# Refining an antibody Fv against a DUF4177 domain-containing protein

Target, a DUF4177 domain-containing protein from Kibdelosporangium: MTGYEFGMVTWSISRDKGTVNLAGTAERLCRGGVSDIVEVLTGLGHEGWDVAACTTGRDYLIWTMRRQL

Starting Fv, with the heavy and light chains each numbered sequentially: VH: EVQLQQPGPVLVKPGASVRMSCKASGYTSTNYLINWVKQSHGKSLEWIGIIKFKNGKTKYNQKFKGKATLTVDTSSSTAYMELNSLTSEDSAVYYCTRIDLIYIIGEEEVYWGQGTSVTVSS VL: DVVLTQTPLSLPVNIGDQASISCKSTKSLPFLNVGSLLDWYLQKPGQSPQLLIYLASIRASGVPDRFSGSGSGTDFTLKISRVEAEDLGVYYCFQDYIPYTFGSGTKLEIK

Computed backbone of the complex, before any changes:
Amino acid sequence: MTGYEFGMVTWSISRDKGTVNLAGTAERLCRGGVSDIVEVLTGLGHEGWDVAACTTGRDYLIWTMRRQL
Amino acid sequence: EVQLQQPGPVLVKPGASVRMSCKASGYTSTNYLINWVKQSHGKSLEWIGIIKFKNGKTKYNQKFKGKATLTVDTSSSTAYMELNSLTSEDSAVYYCTRIDLIYIIGEEEVYWGQGTSVTVSS
Amino acid sequence: DVVLTQTPLSLPVNIGDQASISCKSTKSLPFLNVGSLLDWYLQKPGQSPQLLIYLASIRASGVPDRFSGSGSGTDFTLKISRVEAEDLGVYYCFQDYIPYTFGSGTKLEIK
């Protein structure tokens, strides 16, 4: 049986800030814009996290992250 | 522990430029931000700008565009601010601060240099 | 730009008193569900500012629990439950929305 763990990356471009919430970890705050979002996502990729979905809401972008157990 | 070293007081003439340093020690990571802040004598704090240490990308307070130039030297772990065309209104203490690009909620740390006093007089 | 207005500008106290400082913002400062983008700093005489409170209510590492921050929207308060001599200095609020701005400052001093 294939299982996944999940996380979310949420970013407000207008506030130059984001959050990273991964299963089993403490919530992190991030500073920066688009290039910093890319850096964060790339770093998570190096840790085995994939982007399962991306959506938007009002003033922010949301990535659903997943990693196979 | 993180320390930010700034030079001691400087006296400069109107119209000149000054470049001041902010040397970080106690960490080897380059994934942080350096702010610069002006404190006029006995008064308010004004944000000048921020620079990402890793790549030198900057954002400036519009009030200080053209006045201040921020740079970094990653090999020496040093950030710099240059102020040009100095007037008496530029006389102030100038602080650098270091903040993390990413931090865990509940664990934010902000580090301040001791400040560099700039006096512009004829 | 966001303007932060602090009251009072000077707050004379006796050691052991409770102190309360107000910071009002021209713009609402919420960030997701984690708090408001408002910090408090203390600058003791002859020293650099030091972070006391961030996200309106979270104490920075090493800050005594006699300091507390509260507020939301545009109205924020810093409270000191029992003032000690080491608490004297100038308090600044700070908002973390670019361009960053500081409040006008409140000097906490002995009567």

All structures and outcomes here are computed predictions, not laboratory measurements.

1. Heavy I102 rests against target R28 and C30, heavy I105 contacts target E27 and L29, and light D96 forms salt bridges with target K17 and R31. What follows from heavy I102→F, heavy I105→K and light D96→I? The variant ranks about level with the starting design, which remains the running best. The phenylalanine trades target R28 for V40, the lysine only grazes target L29, and both salt bridges disappear. New packing by heavy L101 and I104 may offset the losses.

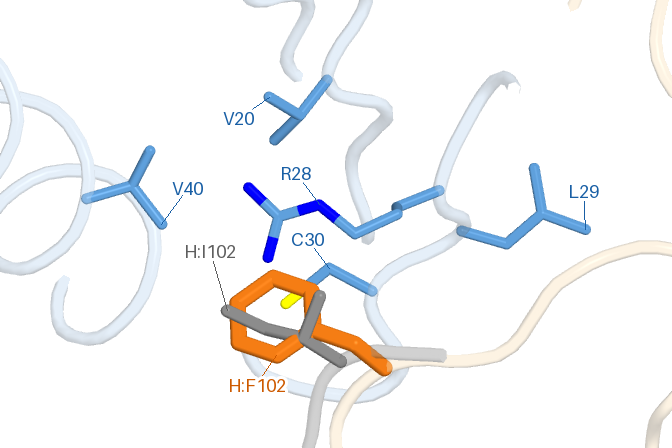
Heavy I102→F near target R28, C30 and V40, with the old side chain gray, the new one orange and target residues blue. Dashes in these pictures mark polar contacts in a single prediction; the description keeps to bonds found in a majority of the models.

2. Heavy I99 lies against target R31. What does heavy I99→T do? The prediction hardly moves, and the replacement is dropped. Threonine only brushes the arginine, suggesting that close packing here contributes little.

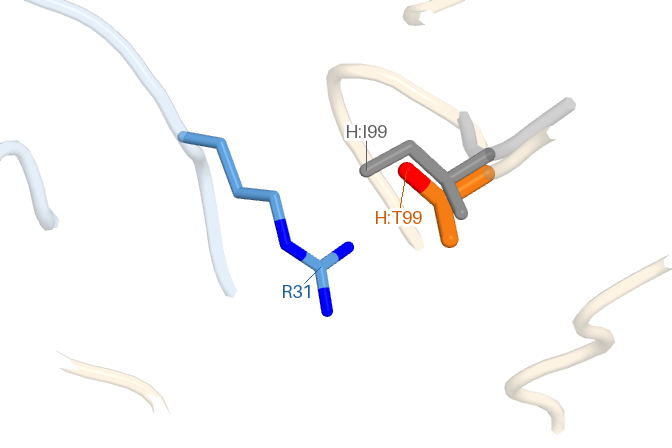
Heavy I99→T beside target R31.

3. Heavy I102 contacts target R28 and C30, heavy Y103 meets target L29 through packing and a backbone hydrogen bond, and light L37 touches target K17. How do heavy I102→K, heavy Y103→F and light L37→I fare? The variant ranks far lower and is discarded. It has no reliable placement on the target, so contacts cannot explain the result. Lysine might be repelled by target R28, but no single replacement is isolated.

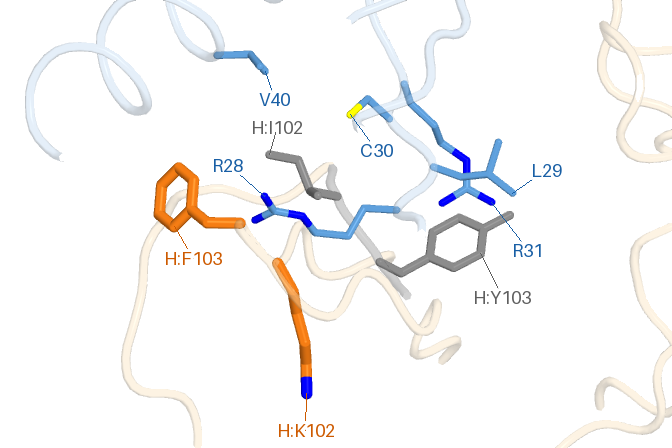
Heavy Y103→F and I102→K, laid onto the earlier design's pose, near target R28, L29, C30 and R31.

4. Heavy N31 grazes target E39, heavy I104 skims target A26 to R28, and light D96 pairs with target K17 and R31. What happens with heavy N31→L, heavy I104→M and light D96→A? This variant comes out far behind in the prediction, so the starting design stays. Its position on the target is uncertain, leaving the cause open. Alanine cannot form salt bridges, but neither can the isoleucine tolerated in variant 1, so lost charge alone seems insufficient.

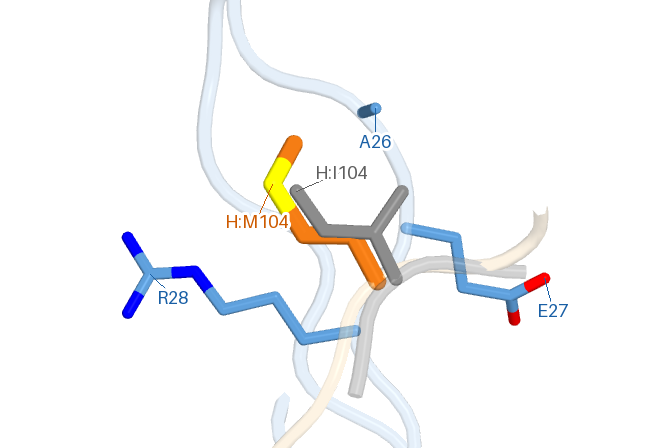
Heavy I104→M near target A26, E27 and R28.

5. Heavy D100 hydrogen-bonds through its backbone to target R31, and light Y97 leans on target R15. What comes of heavy D100→P with light Y97→F? The modelled interface improves, and this becomes the running best. Both contacts persist. Heavy I104 now meets target A26, light V34 reaches target L29, and the light S28 backbone bonds to target R15, although heavy I105 loses its bond to target E27. Proline may steady heavy CDR3 against the target's strand, but either replacement could be responsible.

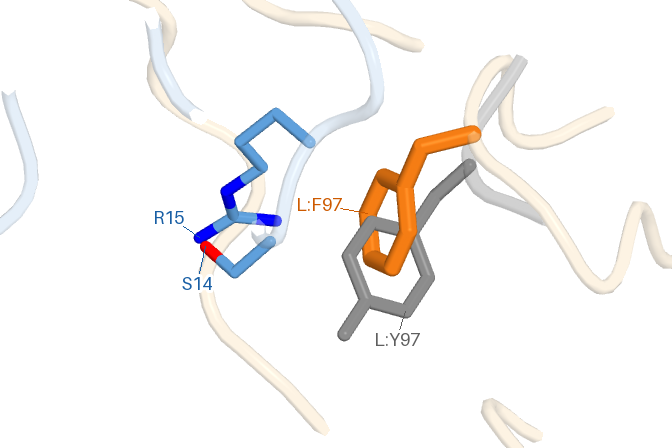
Light Y97→F beside target S14 and R15.

6. Heavy L101 contacts target R31 and pairs with its backbone, while light S28 bonds to target R15 and light L29 grazes it. Where do heavy L101→D, light S28→Y and light L29→V leave the design? It ranks about the same, and none is kept. The backbone bonds survive and light V29 adds one to target R15, perhaps balancing the packing that heavy 101 loses at target R31.

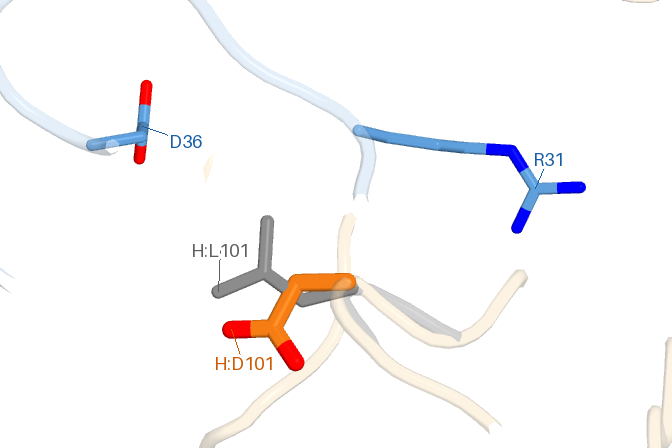
Heavy L101→D near target R31 and D36.

7. Heavy I99 touches target R31, light L29 skims target R15, and light L37 sits against target R15 and K17. What is the effect of heavy I99→V, light L29→I and light L37→I? Together they are predicted to impair binding and are set aside. Valine keeps its contact, but light I29 has no stable partner and light I37 only brushes target K17 and L29. Branching nearer the backbone may fit poorly at light 37. That would agree with variant 3, though neither variant isolates it.

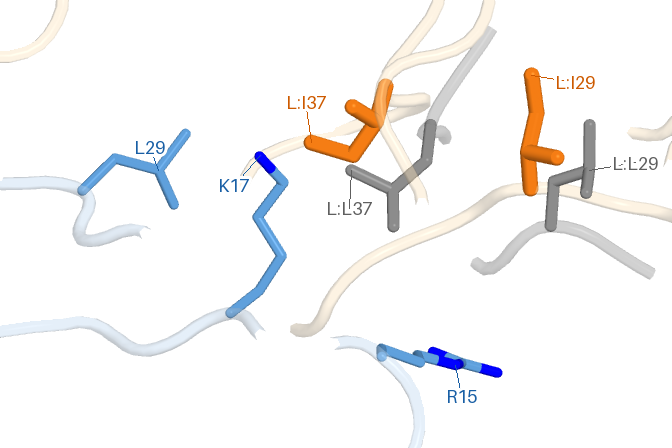
Light L37→I and L29→I near target R15, K17 and L29.

8. Heavy N55 has no lasting contact with the target. Does heavy N55→Q matter? The ranking is essentially unchanged, and asparagine stays. The longer amide reaches target E39 with a hydrogen bond, which may add little because heavy-chain lysines already lie by that acid.

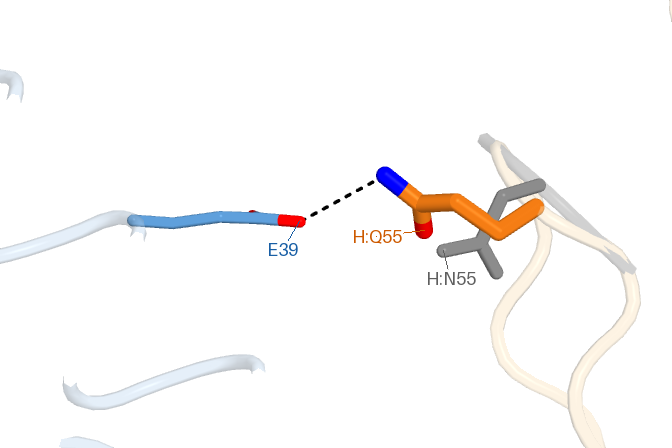
Heavy N55→Q beside target E39.

9. Heavy Y103 lies against target L29 and pairs with its backbone. How does heavy Y103→D compare? The modelled interface deteriorates, so tyrosine is retained. The backbone bond holds, but both this side chain and light V34 lose their packing with target L29. A short acid probably gives up nonpolar contact without gaining a charged partner in return.

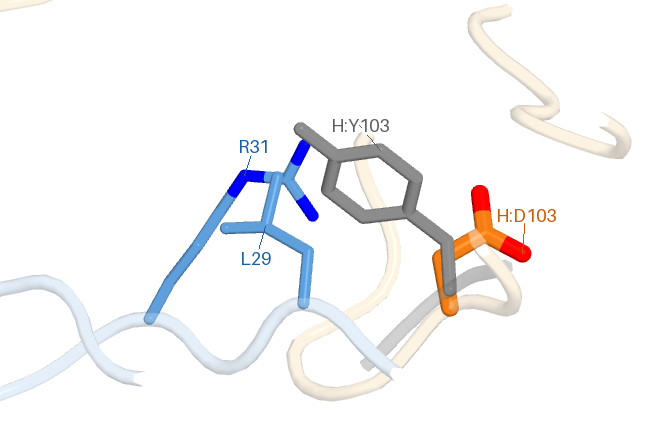
Heavy Y103→D near target L29 and R31.

10. Heavy L33 touches target R31, and light D96 forms salt bridges with target K17 and R31. What do heavy L33→Y and light D96→N bring? The variant comes out about even, leaving the running best in place. Tyrosine keeps the packing and adds hydrogen bonds to target D36 and the target R31 backbone. Asparagine retains a backbone bond to target K17 but forfeits the salt bridges, so gain and loss may cancel.

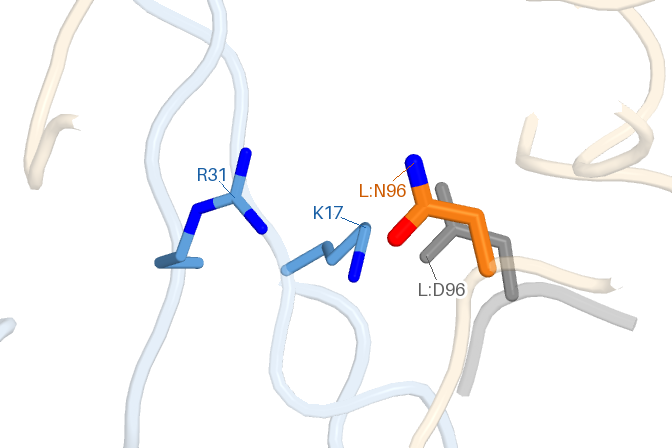
Light D96→N near target K17 and R31.

11. Heavy I105 rests on target L29. What about heavy I105→L? Predicted binding is much the same, and the replacement is not adopted. Leucine covers the same residue and the backbone bond to target E27 returns, while some packing elsewhere lapses. Either aliphatic side chain appears adequate.

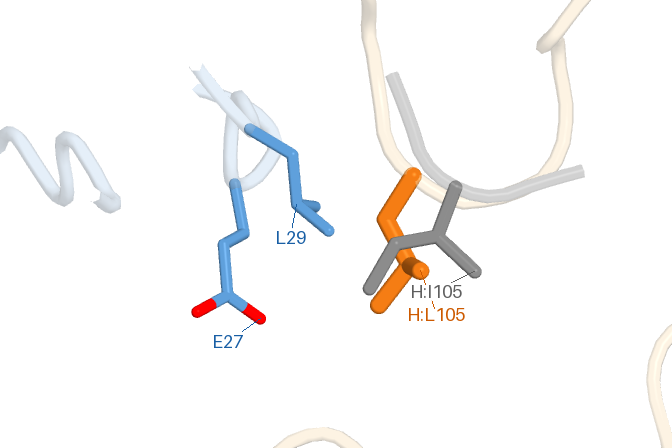
Heavy I105→L beside target E27 and L29.

12. Heavy L33 still lies against target R31. How does heavy L33→F fare? It is predicted to boost binding and joins the running best. The ring spans target R31 and D36, heavy K57 meets target S35, and heavy L101 shifts its packing from target R31 to D36 and E39. Although some contacts elsewhere lapse, the broader side chain plausibly seats the heavy chain better against this helix. Tyrosine's hydroxyl, or its companion replacement, may mask a similar benefit in variant 10.

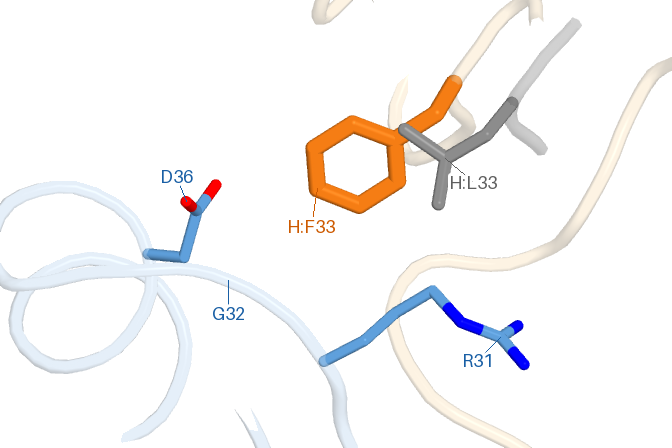
Heavy L33→F near target R31, G32 and D36.

13. Heavy I102 contacts target R28 and C30, heavy Y103 covers target L29, and light S28 now only grazes target R15. What results from heavy I102→Q, heavy Y103→E and light S28→Y? The variant roughly ties with the running best, which stays. Glutamine hydrogen-bonds to target R28 and still touches C30, while light Y28 finds no consistent partner. Glutamate keeps the backbone bond and forms a salt bridge with target R31 as heavy E108 loses its own. These polar contacts may supply compensation that variant 9 lacks.

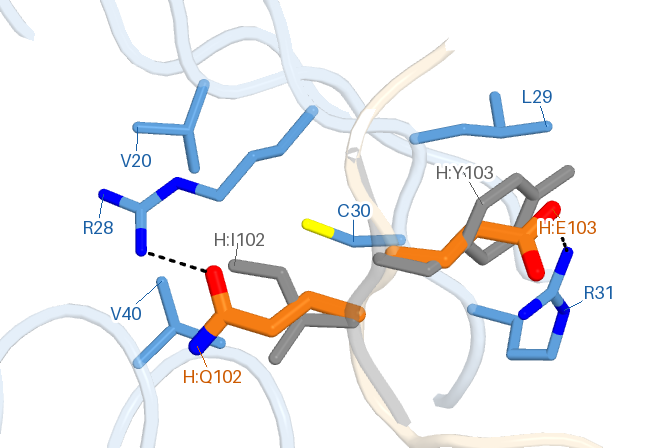
Heavy I102→Q and Y103→E near target R28, L29, C30 and R31.

14. Heavy K59 pairs with target D16, light L29 has no stable contact, and light F97 touches target R15 and K17. What happens with heavy K59→H, light L29→Q and light F97→W? The prediction is about level, and none is carried forward. Histidine loses the salt bridge, glutamine skims target R15, and tryptophan holds target R15 but not K17. The bridge to target D16 may be dispensable.

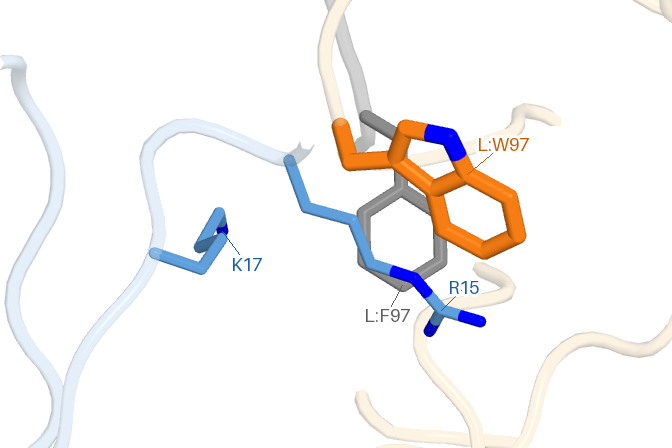
Light F97→W beside target R15 and K17.

15. Heavy I99 touches target R31, heavy L101 pairs with that residue's backbone and contacts target D36, E39 and V40, and light I98 meets target D16. Where do heavy I99→V, heavy L101→F and light I98→P lead? The variant ranks higher and becomes the running best. Valine and proline preserve their predecessors' contacts. Phenylalanine keeps the leucine's and adds packing with target R31, though heavy F33 lets go of target D36. A ring spanning strand and helix may explain the gain, but the three replacements are not separated.

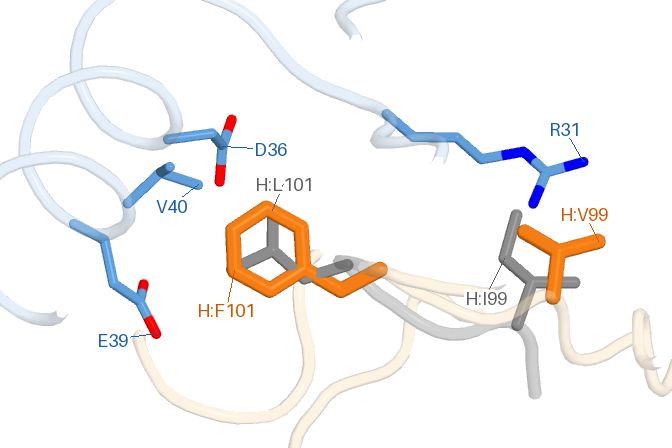
Heavy L101→F and I99→V near target R31, D36, E39 and V40.

Variant 15 is the overall best and ranks far higher than the start. It carries heavy L33→F, I99→V, D100→P and L101→F, with light Y97→F and I98→P.

Final sequence: VH: EVQLQQPGPVLVKPGASVRMSCKASGYTSTNYFINWVKQSHGKSLEWIGIIKFKNGKTKYNQKFKGKATLTVDTSSSTAYMELNSLTSEDSAVYYCTRVPFIYIIGEEEVYWGQGTSVTVSS VL: DVVLTQTPLSLPVNIGDQASISCKSTKSLPFLNVGSLLDWYLQKPGQSPQLLIYLASIRASGVPDRFSGSGSGTDFTLKISRVEAEDLGVYYCFQDFPPYTFGSGTKLEIK

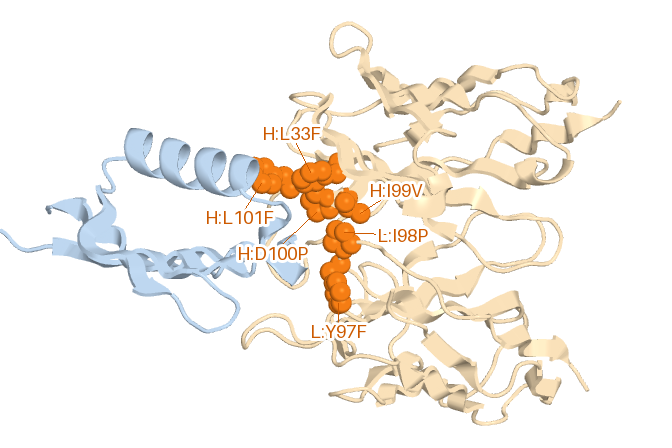
The final complex, with the target pale blue, the binder pale orange and side chains that differ from the start as orange spheres.

The predictions favor a heavy CDR3 whose backbone pairs with target R31 and L29 through heavy 101 and 103. The clearest side-chain gain is phenylalanine at heavy 33, beside target R31. Proline at heavy 100 and light 98, valine at heavy 99, and phenylalanine at heavy 101 and light 97 are favored only as parts of combinations. Large or nonpolar side chains at heavy 103 and 105 and light 31 and 34 cover target L29. Lysines at heavy 52 and 54 face the acidic target helix, and acids at heavy 108 and light 96 face target R31, though individual salt bridges appear exchangeable.

The predictions argue against aspartate at heavy 103, against the combinations in variants 3 and 4, and, less certainly, against isoleucine at light 37. Extra hydrogen bonds alone bring no dependable gain, whereas the favored designs preserve the central backbone pairing and broaden the packing around it.